# Swapping side chains in a minibinder against a sigma-24 subunit

The target was the RNA polymerase sigma-24 subunit, ECF subfamily, from unclassified Bacteroidales.

Target sequence: MESTTTIAIPSLDEIYQKYHSVLCFFAYKFTRSYQEAEDIVHSVFEKIIDKKPDIQNEGALKSYLFSSVHNACLNTISKAGVRKKYTDYTTIHESGIDNSSYLIERVEAEILWEVFSKVDALPSECKKVFRMSYIEDMSNQEIADKLGISVNTVKSQKARAKQLLKDSLKELFVLAMAIIKYYN

Starting binder: MSLKEKIYRYFDLQERFFENENDEELKQEMKDLFKEIEEMYKASGGKEQPYLYKFVYFLYHIWIA

The predicted pose of the binder on its target:
């Protein structure tokens, strides 16, 4: 009998590690504070760990995460530097700029979500080297030492990862740059 | 010229580079501009435009570096 969980649902730790920076990118557009964006994303994941909502697939999880982060951003804006009146919060919502900003910012973040999905789909060895080099900022020698491989192998795996990403990401980056420039 | 404005100029150059990836003069211009962007980002203590900077960082390192 086939179980409804035949997709080995990625752990929330795996989703956090993959998409934390994308969600922070999204949150930063509203908070304009790196620390606040990080805090918000972290607290949203803590809530999901505690509540364990019934989420059926990664697409539903993505929608839940963006909505949760957005709501938390709105609460933070409403709280920070605000008099105990509702006027500033209501004015932001009534202007429609906040709603337009959500949709546009979410589209940008969803494109980045796809970019990180392509990185996650890389073959295991070159994915590891790519993340260590460009996300963790490790030198070729540091990567070689940590993985027990030669510096030449590190360079080869980086080149392989870059070529695969060029093939799969060019159109996404063209779209992303166009959307980002159009909104400004 | 703000960091954000330099990043958007980098996007313009990247789009041109995608039309002709053999343009070595353009490639050098992008290297020089990325160096400026990186210097400004580091001078801000990594606090100005951190997520747009990461986006340019990937563009640069995948296609140009």

Nothing here was measured experimentally; all structures and binding effects are computational predictions.

## Design 1: Q49Y

Binder Q49, in a loop, had no stable contact with the target. When it was swapped for tyrosine, predicted binding went up, and this design became the current lead.

Y49 found no lasting partner either. Binder F55 picked up target E108 and let go of A176, but the contacts did not explain the gain.

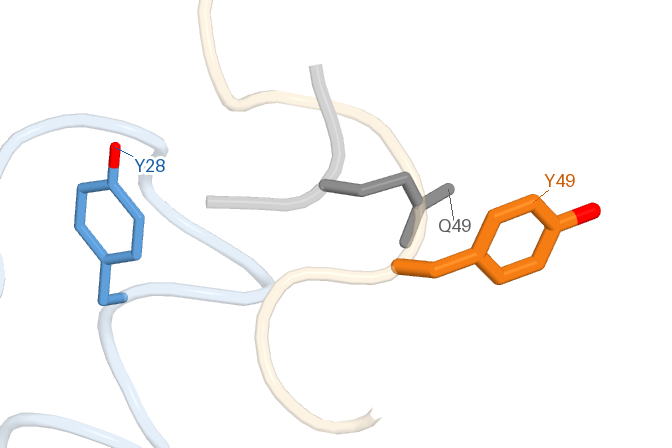
Q49Y beside target Y28, with the old side chain in gray, the new one in orange and target residues in blue. In every panel, a dashed line is a polar contact in that particular model; a bond that most other predictions lack is treated as absent in the text.

## Design 2: H61D

Binder H61, in helix 3, lay against target Y134 and hydrogen-bonded through its backbone to K162. Predicted binding strength for H61D was far lower than for the current lead.

D61 hydrogen-bonded to target Y134 and formed a salt bridge with K162, while binder F55 lost target E108 and L112. The new polar bonds may not have repaid the lost packing and the cost of stripping water from a carboxylate.

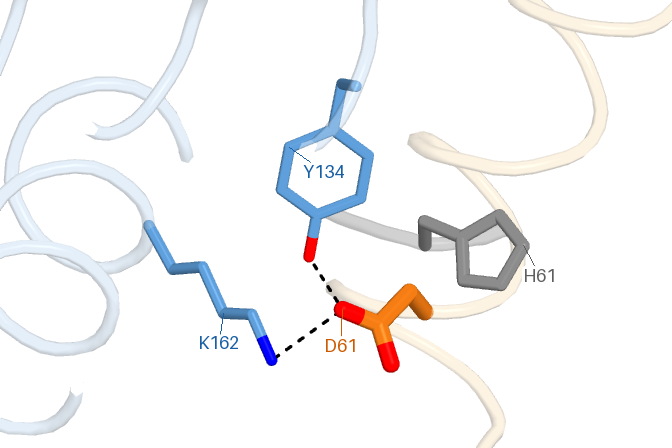
H61D with target Y134 and K162.

## Design 3: K4R, L52Q, F55Y and L59I

Binder K4, in helix 1, hydrogen-bonded to target N184. In helix 3, L52 touched target I180, L59 touched F173, and F55 nestled among E108, I111, L112, F173 and I180. The binder was changed at these positions, and what followed for predicted binding was severe impairment.

R4 only grazed target N184, and Q52 left I180, merely brushing E108. Y55 hydrogen-bonded to the target's E108 backbone but lost L112, while I59 kept F173. Polar groups probably suited this greasy surface poorly, though no swap was isolated.

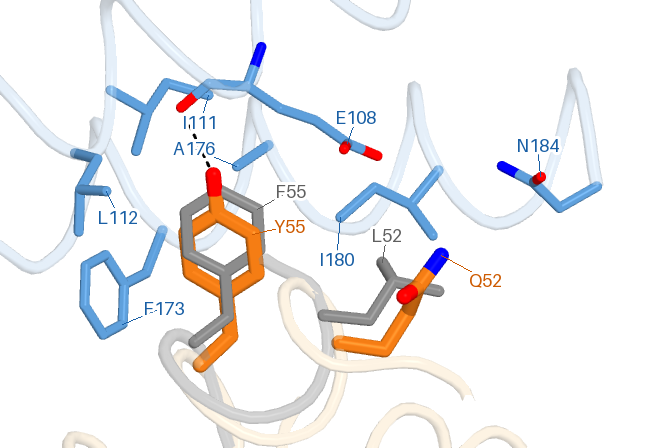
F55Y and L52Q with target residues including E108, L112, F173 and I180.

## Design 4: Y51A, F55M, I62F and A65Q

Binder Y51, in helix 3, covered target E105, E108, A109 and L112, and F55 occupied its largely hydrophobic site. I62 rested on target L165 and K166, while terminal A65 brushed K162. Basically, these swaps pushed predicted binding downward.

The binder shifted. A51 touched only target I104, M55 stayed among hydrophobic residues, F62 reached F130, Y134, K162 and L169, and Q65 held nothing steadily. Losing the broad tyrosine ring was one plausible cause.

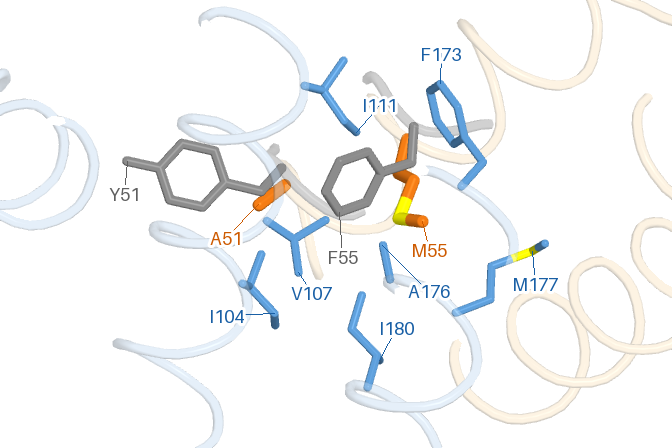
F55M and Y51A with target residues including I104, I111, F173 and I180.

## Design 5: F55K

Binder F55 sat against target E108, I111, L112, F173 and I180. When lysine took its place, predicted binding went down steeply.

No reliable bound arrangement emerged. Burying a charge among hydrophobic side chains is costly, which probably outweighed any attraction to target E108.

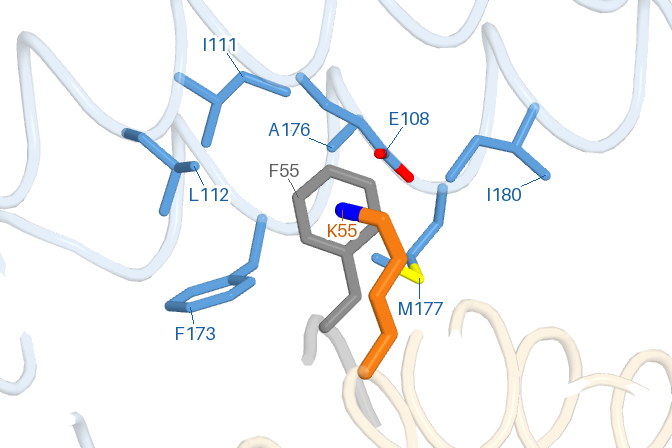
F55K with target residues including E108, I111, L112 and F173.

## Design 6: F11M

Binder F11, in helix 1, leaned on target M177 and I180. Binding strength for F11M was predicted to be higher than for the current lead, which it replaced, keeping Y49.

M11 had the same partners. Binder Y8 gained target K181, and F55 traded E108 and L112 for A176 and M177. Methionine is hydrophobic but flexible, and may have let the helices settle more comfortably.

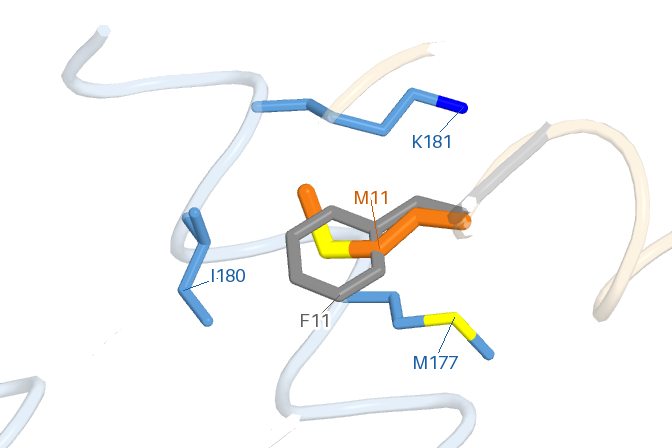
F11M with target M177, I180 and K181.

## Design 7: Y51D

Binder Y51 now spanned target F25, F26, K29, E108, A109 and L112, hydrogen-bonding to the backbone of F25 and F26. The binder was changed by Y51D, and the computed consequence was a large impairment of binding.

D51 kept only target E108 and L112, and binder D12 lost its salt bridge with target K181. The short side chain probably could not fill the tyrosine's space, and its negative charge near E108 likely added repulsion.

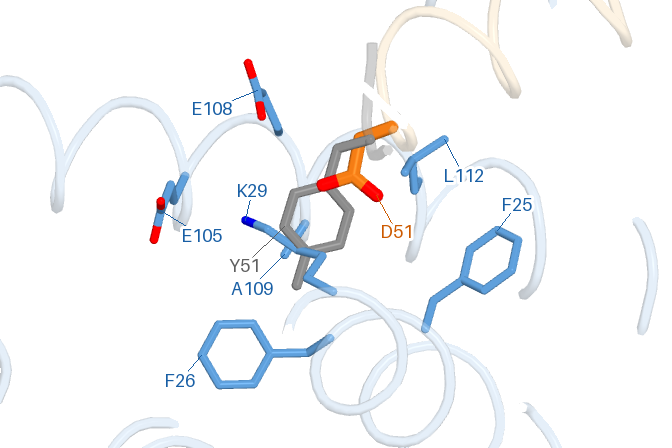
Y51D with target residues including F25, F26, E108 and L112.

## Design 8: F18D, P50L, L52W and F58M

Binder F18, in helix 1, touched target K170, V174 and M177. In helix 3, P50 met target K29, L52 met E108 and I180, and F58 lay against L112, V115, F116 and F130. Basically, this combination pushed predicted binding far downward.

The model could not place the binder with confidence. Removing aromatic rings from both helices may have undermined the fit, but no single swap could be blamed.

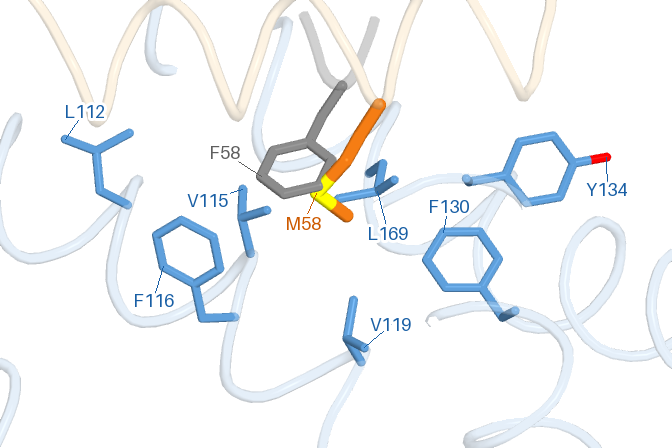
F58M with target residues including L112, V115, F116 and F130.

## Design 9: L59T

Binder L59 rested on target F173. With threonine there, predicted binding went down.

T59 still touched target F173, so the contacts alone gave no explanation. Threonine is smaller and more polar than leucine. Like the isoleucine in design 3, it also branches close to the backbone, which may have suited this helical site poorly.

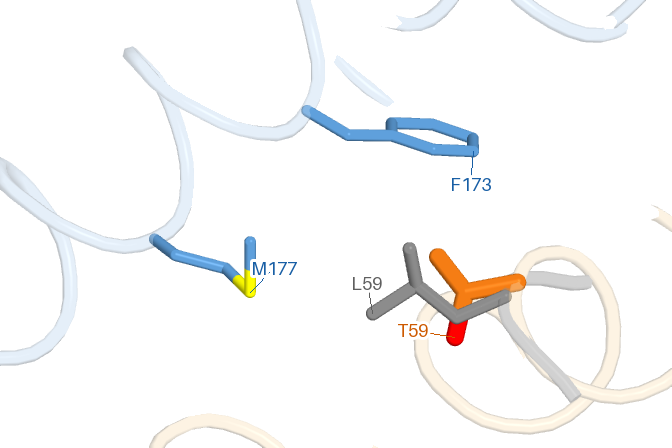
L59T with target F173 and M177.

## Design 10: Y8F, D12E, F18V and Y51N

In helix 1, binder Y8 touched target I180 and K181 and hydrogen-bonded to N184, D12 paired with K181, and F18 covered K170, V174 and M177. Y51 stretched from target F25 to L112. Predicted binding strength for this variant was lower than for the current lead.

F8 lacked the hydrogen bond, E12 and V18 had no stable partners, and N51 kept only target E108 and L112. These losses probably added up, though their shares were unknown.

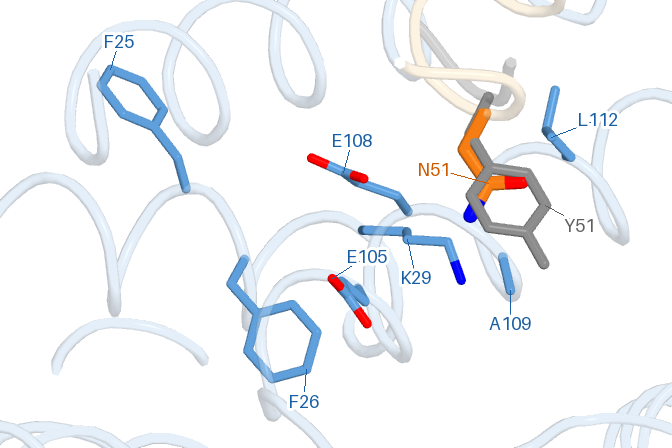
Y51N with target residues including F25, F26, E108 and L112.

## Design 11: Q14M, K47L, K54E and I62V

Binder Q14, in helix 1, touched target M177, and loop residue K47 brushed R32. In helix 3, K54 lay on target F25 and L112, and I62 on L165 and K166. The binder was changed at these sites, and what followed for predicted binding was enhancement. This design became the current lead, retaining Y49 and M11.

The binder moved, bringing M11, M14, E15 and F18 onto target F173, while D12 lost its salt bridge. E54 paired with target K29, V62 met K162, K166 and L169, and L47 grazed H70, L74 and K85. The new charge pair and the cluster around F173 may both have helped, but credit belonged to the set.

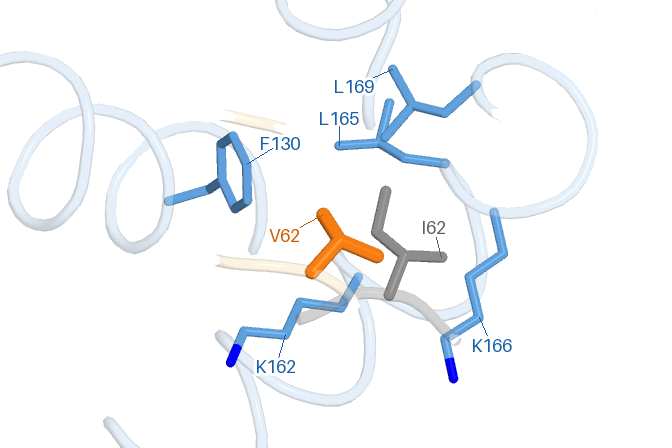
I62V with target residues including K162, L165, K166 and L169.

## Design 12: L47N, P50F, H61N and V62I

Binder L47 had only glancing contacts, while P50 sat against target F26 and H70. H61 engaged target Y134 and K162, and V62 touched K162, K166 and L169. Basically, these swaps pushed computed binding downward.

F50 reached target F26, F30 and L112 but left H70, and binder G46 lost its backbone hydrogen bond to that histidine. N47 remained peripheral, N61 kept the old partners, and I62 added target L165. Trading rigid proline for a bulky ring may have disturbed the adjoining loop.

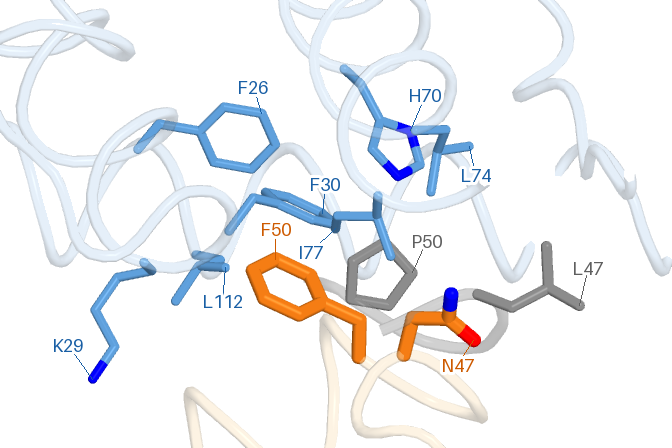
P50F and L47N with target residues including F26, F30, H70 and L74.

## Design 13: E15D, P50A, E54R and F58Y

Binder E15, in helix 1, touched target F173 and formed a salt bridge with K181. P50 met target F26 and H70, E54 paired with K29, and F58 lay among V115, F116, F130 and I135. When these swaps were made, predicted binding went down.

D15 kept its partners and Y58 stayed in the hydrophobic patch. A50 lost steady contact, R54 lost the salt bridge, and binder Y51 slipped off target F26 and F66. A loosened start to helix 3 was a likely contributor.

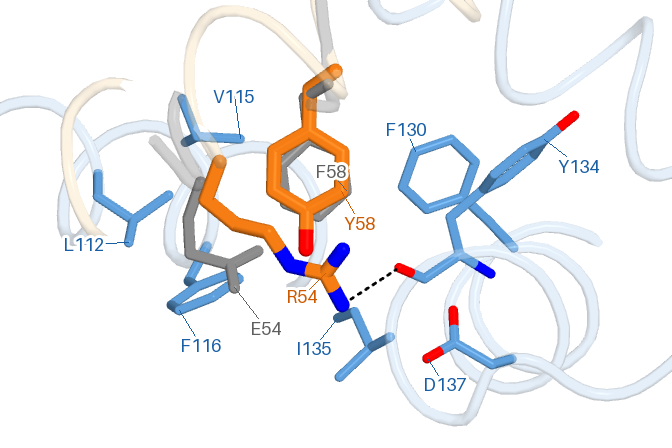
F58Y and E54R with target residues including L112, V115, F116 and F130.

## Design 14: E54F, F58L, H61I and V62K

Along helix 3, binder E54 held target K29, F58 covered the patch around F116, H61 met Y134 and K162, and V62 reached K162, K166 and L169. Modelled binding strength for this variant was far below that of the current lead.

The binder was displaced. F54 touched only target F116, L58 only L169 and K62 only K166, while I61 had no stable partner. Lost packing and a new positive charge beside target lysines could both have contributed.

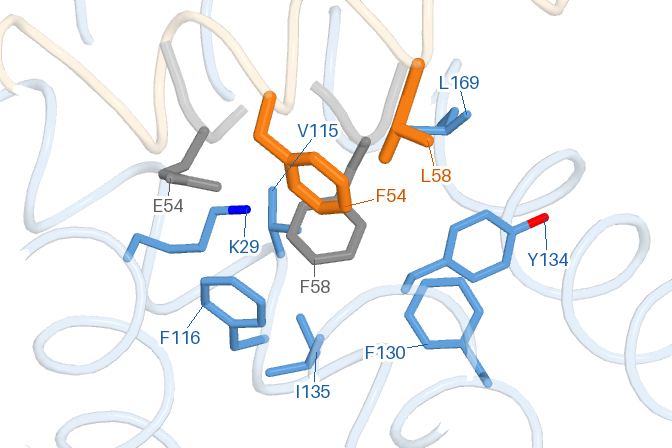
F58L and E54F with target residues including K29, F116, F130 and L169.

## Design 15: E15K

Binder E15 lay on target F173 and paired with K181. The binder was changed by E15K, and the predicted result was impaired binding.

K15 kept target F173 but lost the salt bridge. Because this swap was made alone, it suggested that the charge pair mattered.

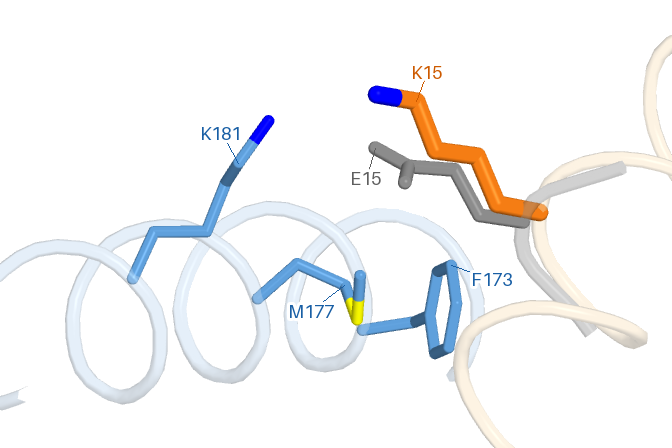
E15K with target F173, M177 and K181.

## Design 16: E15A, F18W, E54R and H61R

Binder E15 and E54 paired with target K181 and K29, respectively. F18 touched target K170 and F173, and H61 engaged Y134 and K162. Basically, these swaps drove predicted binding sharply downward.

The binder repositioned. A15 and R54 formed no salt bridges, and binder E21 lost its own with target K170. W18 moved toward target K166, while R61 paired with D137 and hydrogen-bonded to the Y134 backbone. These new bonds apparently could not offset the broken pairs.

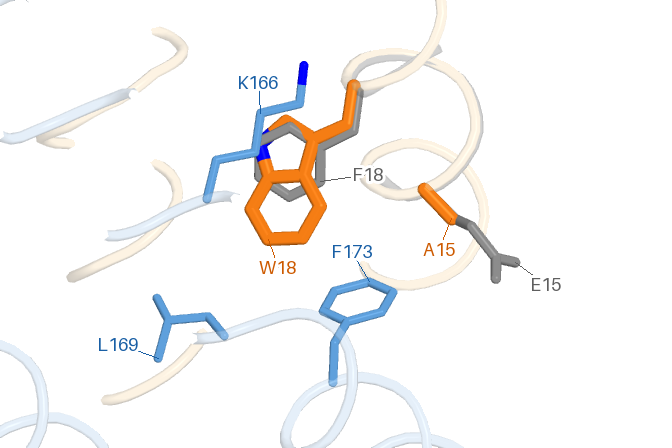
F18W and E15A with target K166, L169 and F173, the old binder overlaid on the new pose.

## Design 17: F18M

Binder F18 rested on target K170 and F173. With methionine in its place, predicted binding went down.

M18 touched target K170 and M177. Binder M11, M14 and E15 all lost target F173, although D12 regained its salt bridge with K181. The phenylalanine ring may have organized the cluster around F173, so the swap that suited position 11 did not transfer here.

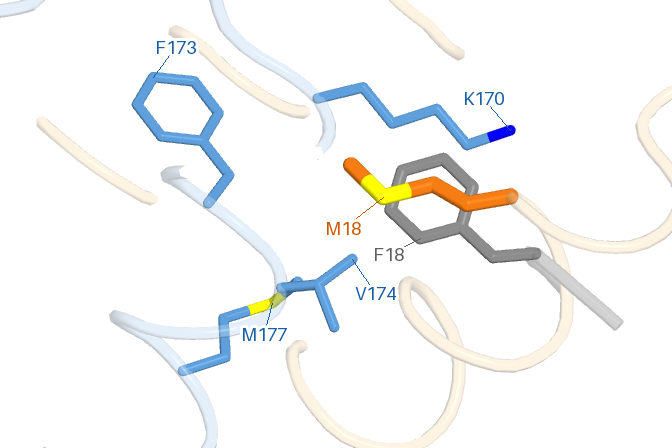
F18M with target K170, F173, V174 and M177.

## Design 18: E15F

Binder E15 combined contact with target F173 and a salt bridge to K181. Predicted binding strength for E15F was lower than for the current lead.

F15 touched only target M177. As with E15K, losing the acid probably mattered, and added hydrophobic bulk did not make up for it.

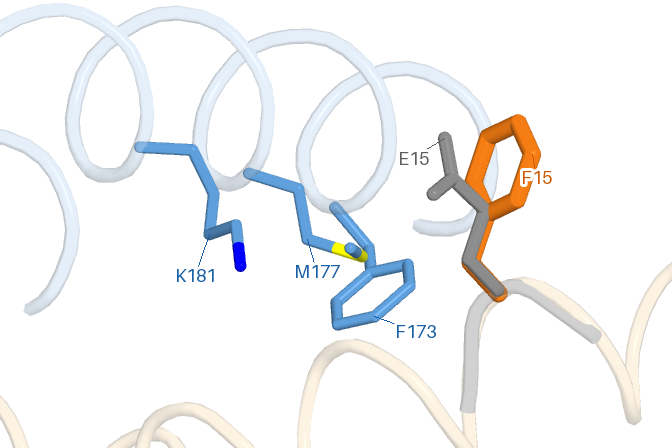
E15F with target F173, M177 and K181.

## What the predictions favor

Design 11 was the best overall, carrying F11M, Q14M, K47L, Q49Y, K54E and I62V. Its modelled interface was confident, and its predicted binding was far better than that of the starting binder.

Final binder: MSLKEKIYRYMDLMERFFENENDEELKQEMKDLFKEIEEMYKASGGLEYPYLYEFVYFLYHVWIA

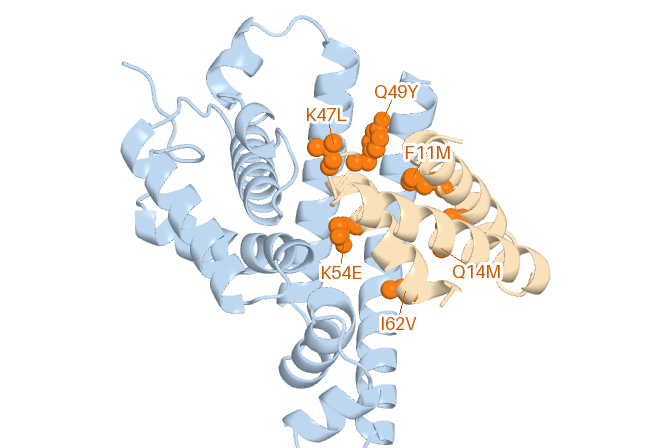
The whole final complex, with the target in pale blue, the binder in pale orange and side chains that differ from the start as orange spheres.

The predictions favored a hydrophobic face on binder helix 3. Y51 supplied a large ring reaching target F26, F66 and L112, F55 lay against I111, V115, L172 and F173, and F58 covered V115, F116, F130 and I135. Leucine was preferred at binder position 59 and histidine at 61, beside target Y134. P50 and V62 also fitted, though they were varied only in combinations, and W63, on target K166, L169 and K170, was never varied.

On binder helix 1, the favored arrangement gathered flexible M11 and M14 and aromatic F18 around target F173. Around the hydrophobic contacts, binder acids met target lysines: E15 with K181, E21 with K170 and E54 with K29. Only E15 among these was tested alone.

The predictions argued against lysine at binder position 55, aspartate at 51 or 61, shrinking the rings at 18 and 51, and removing the acid at 15. A new salt bridge was no guarantee of better predicted binding when packing or other charge pairs were lost with it.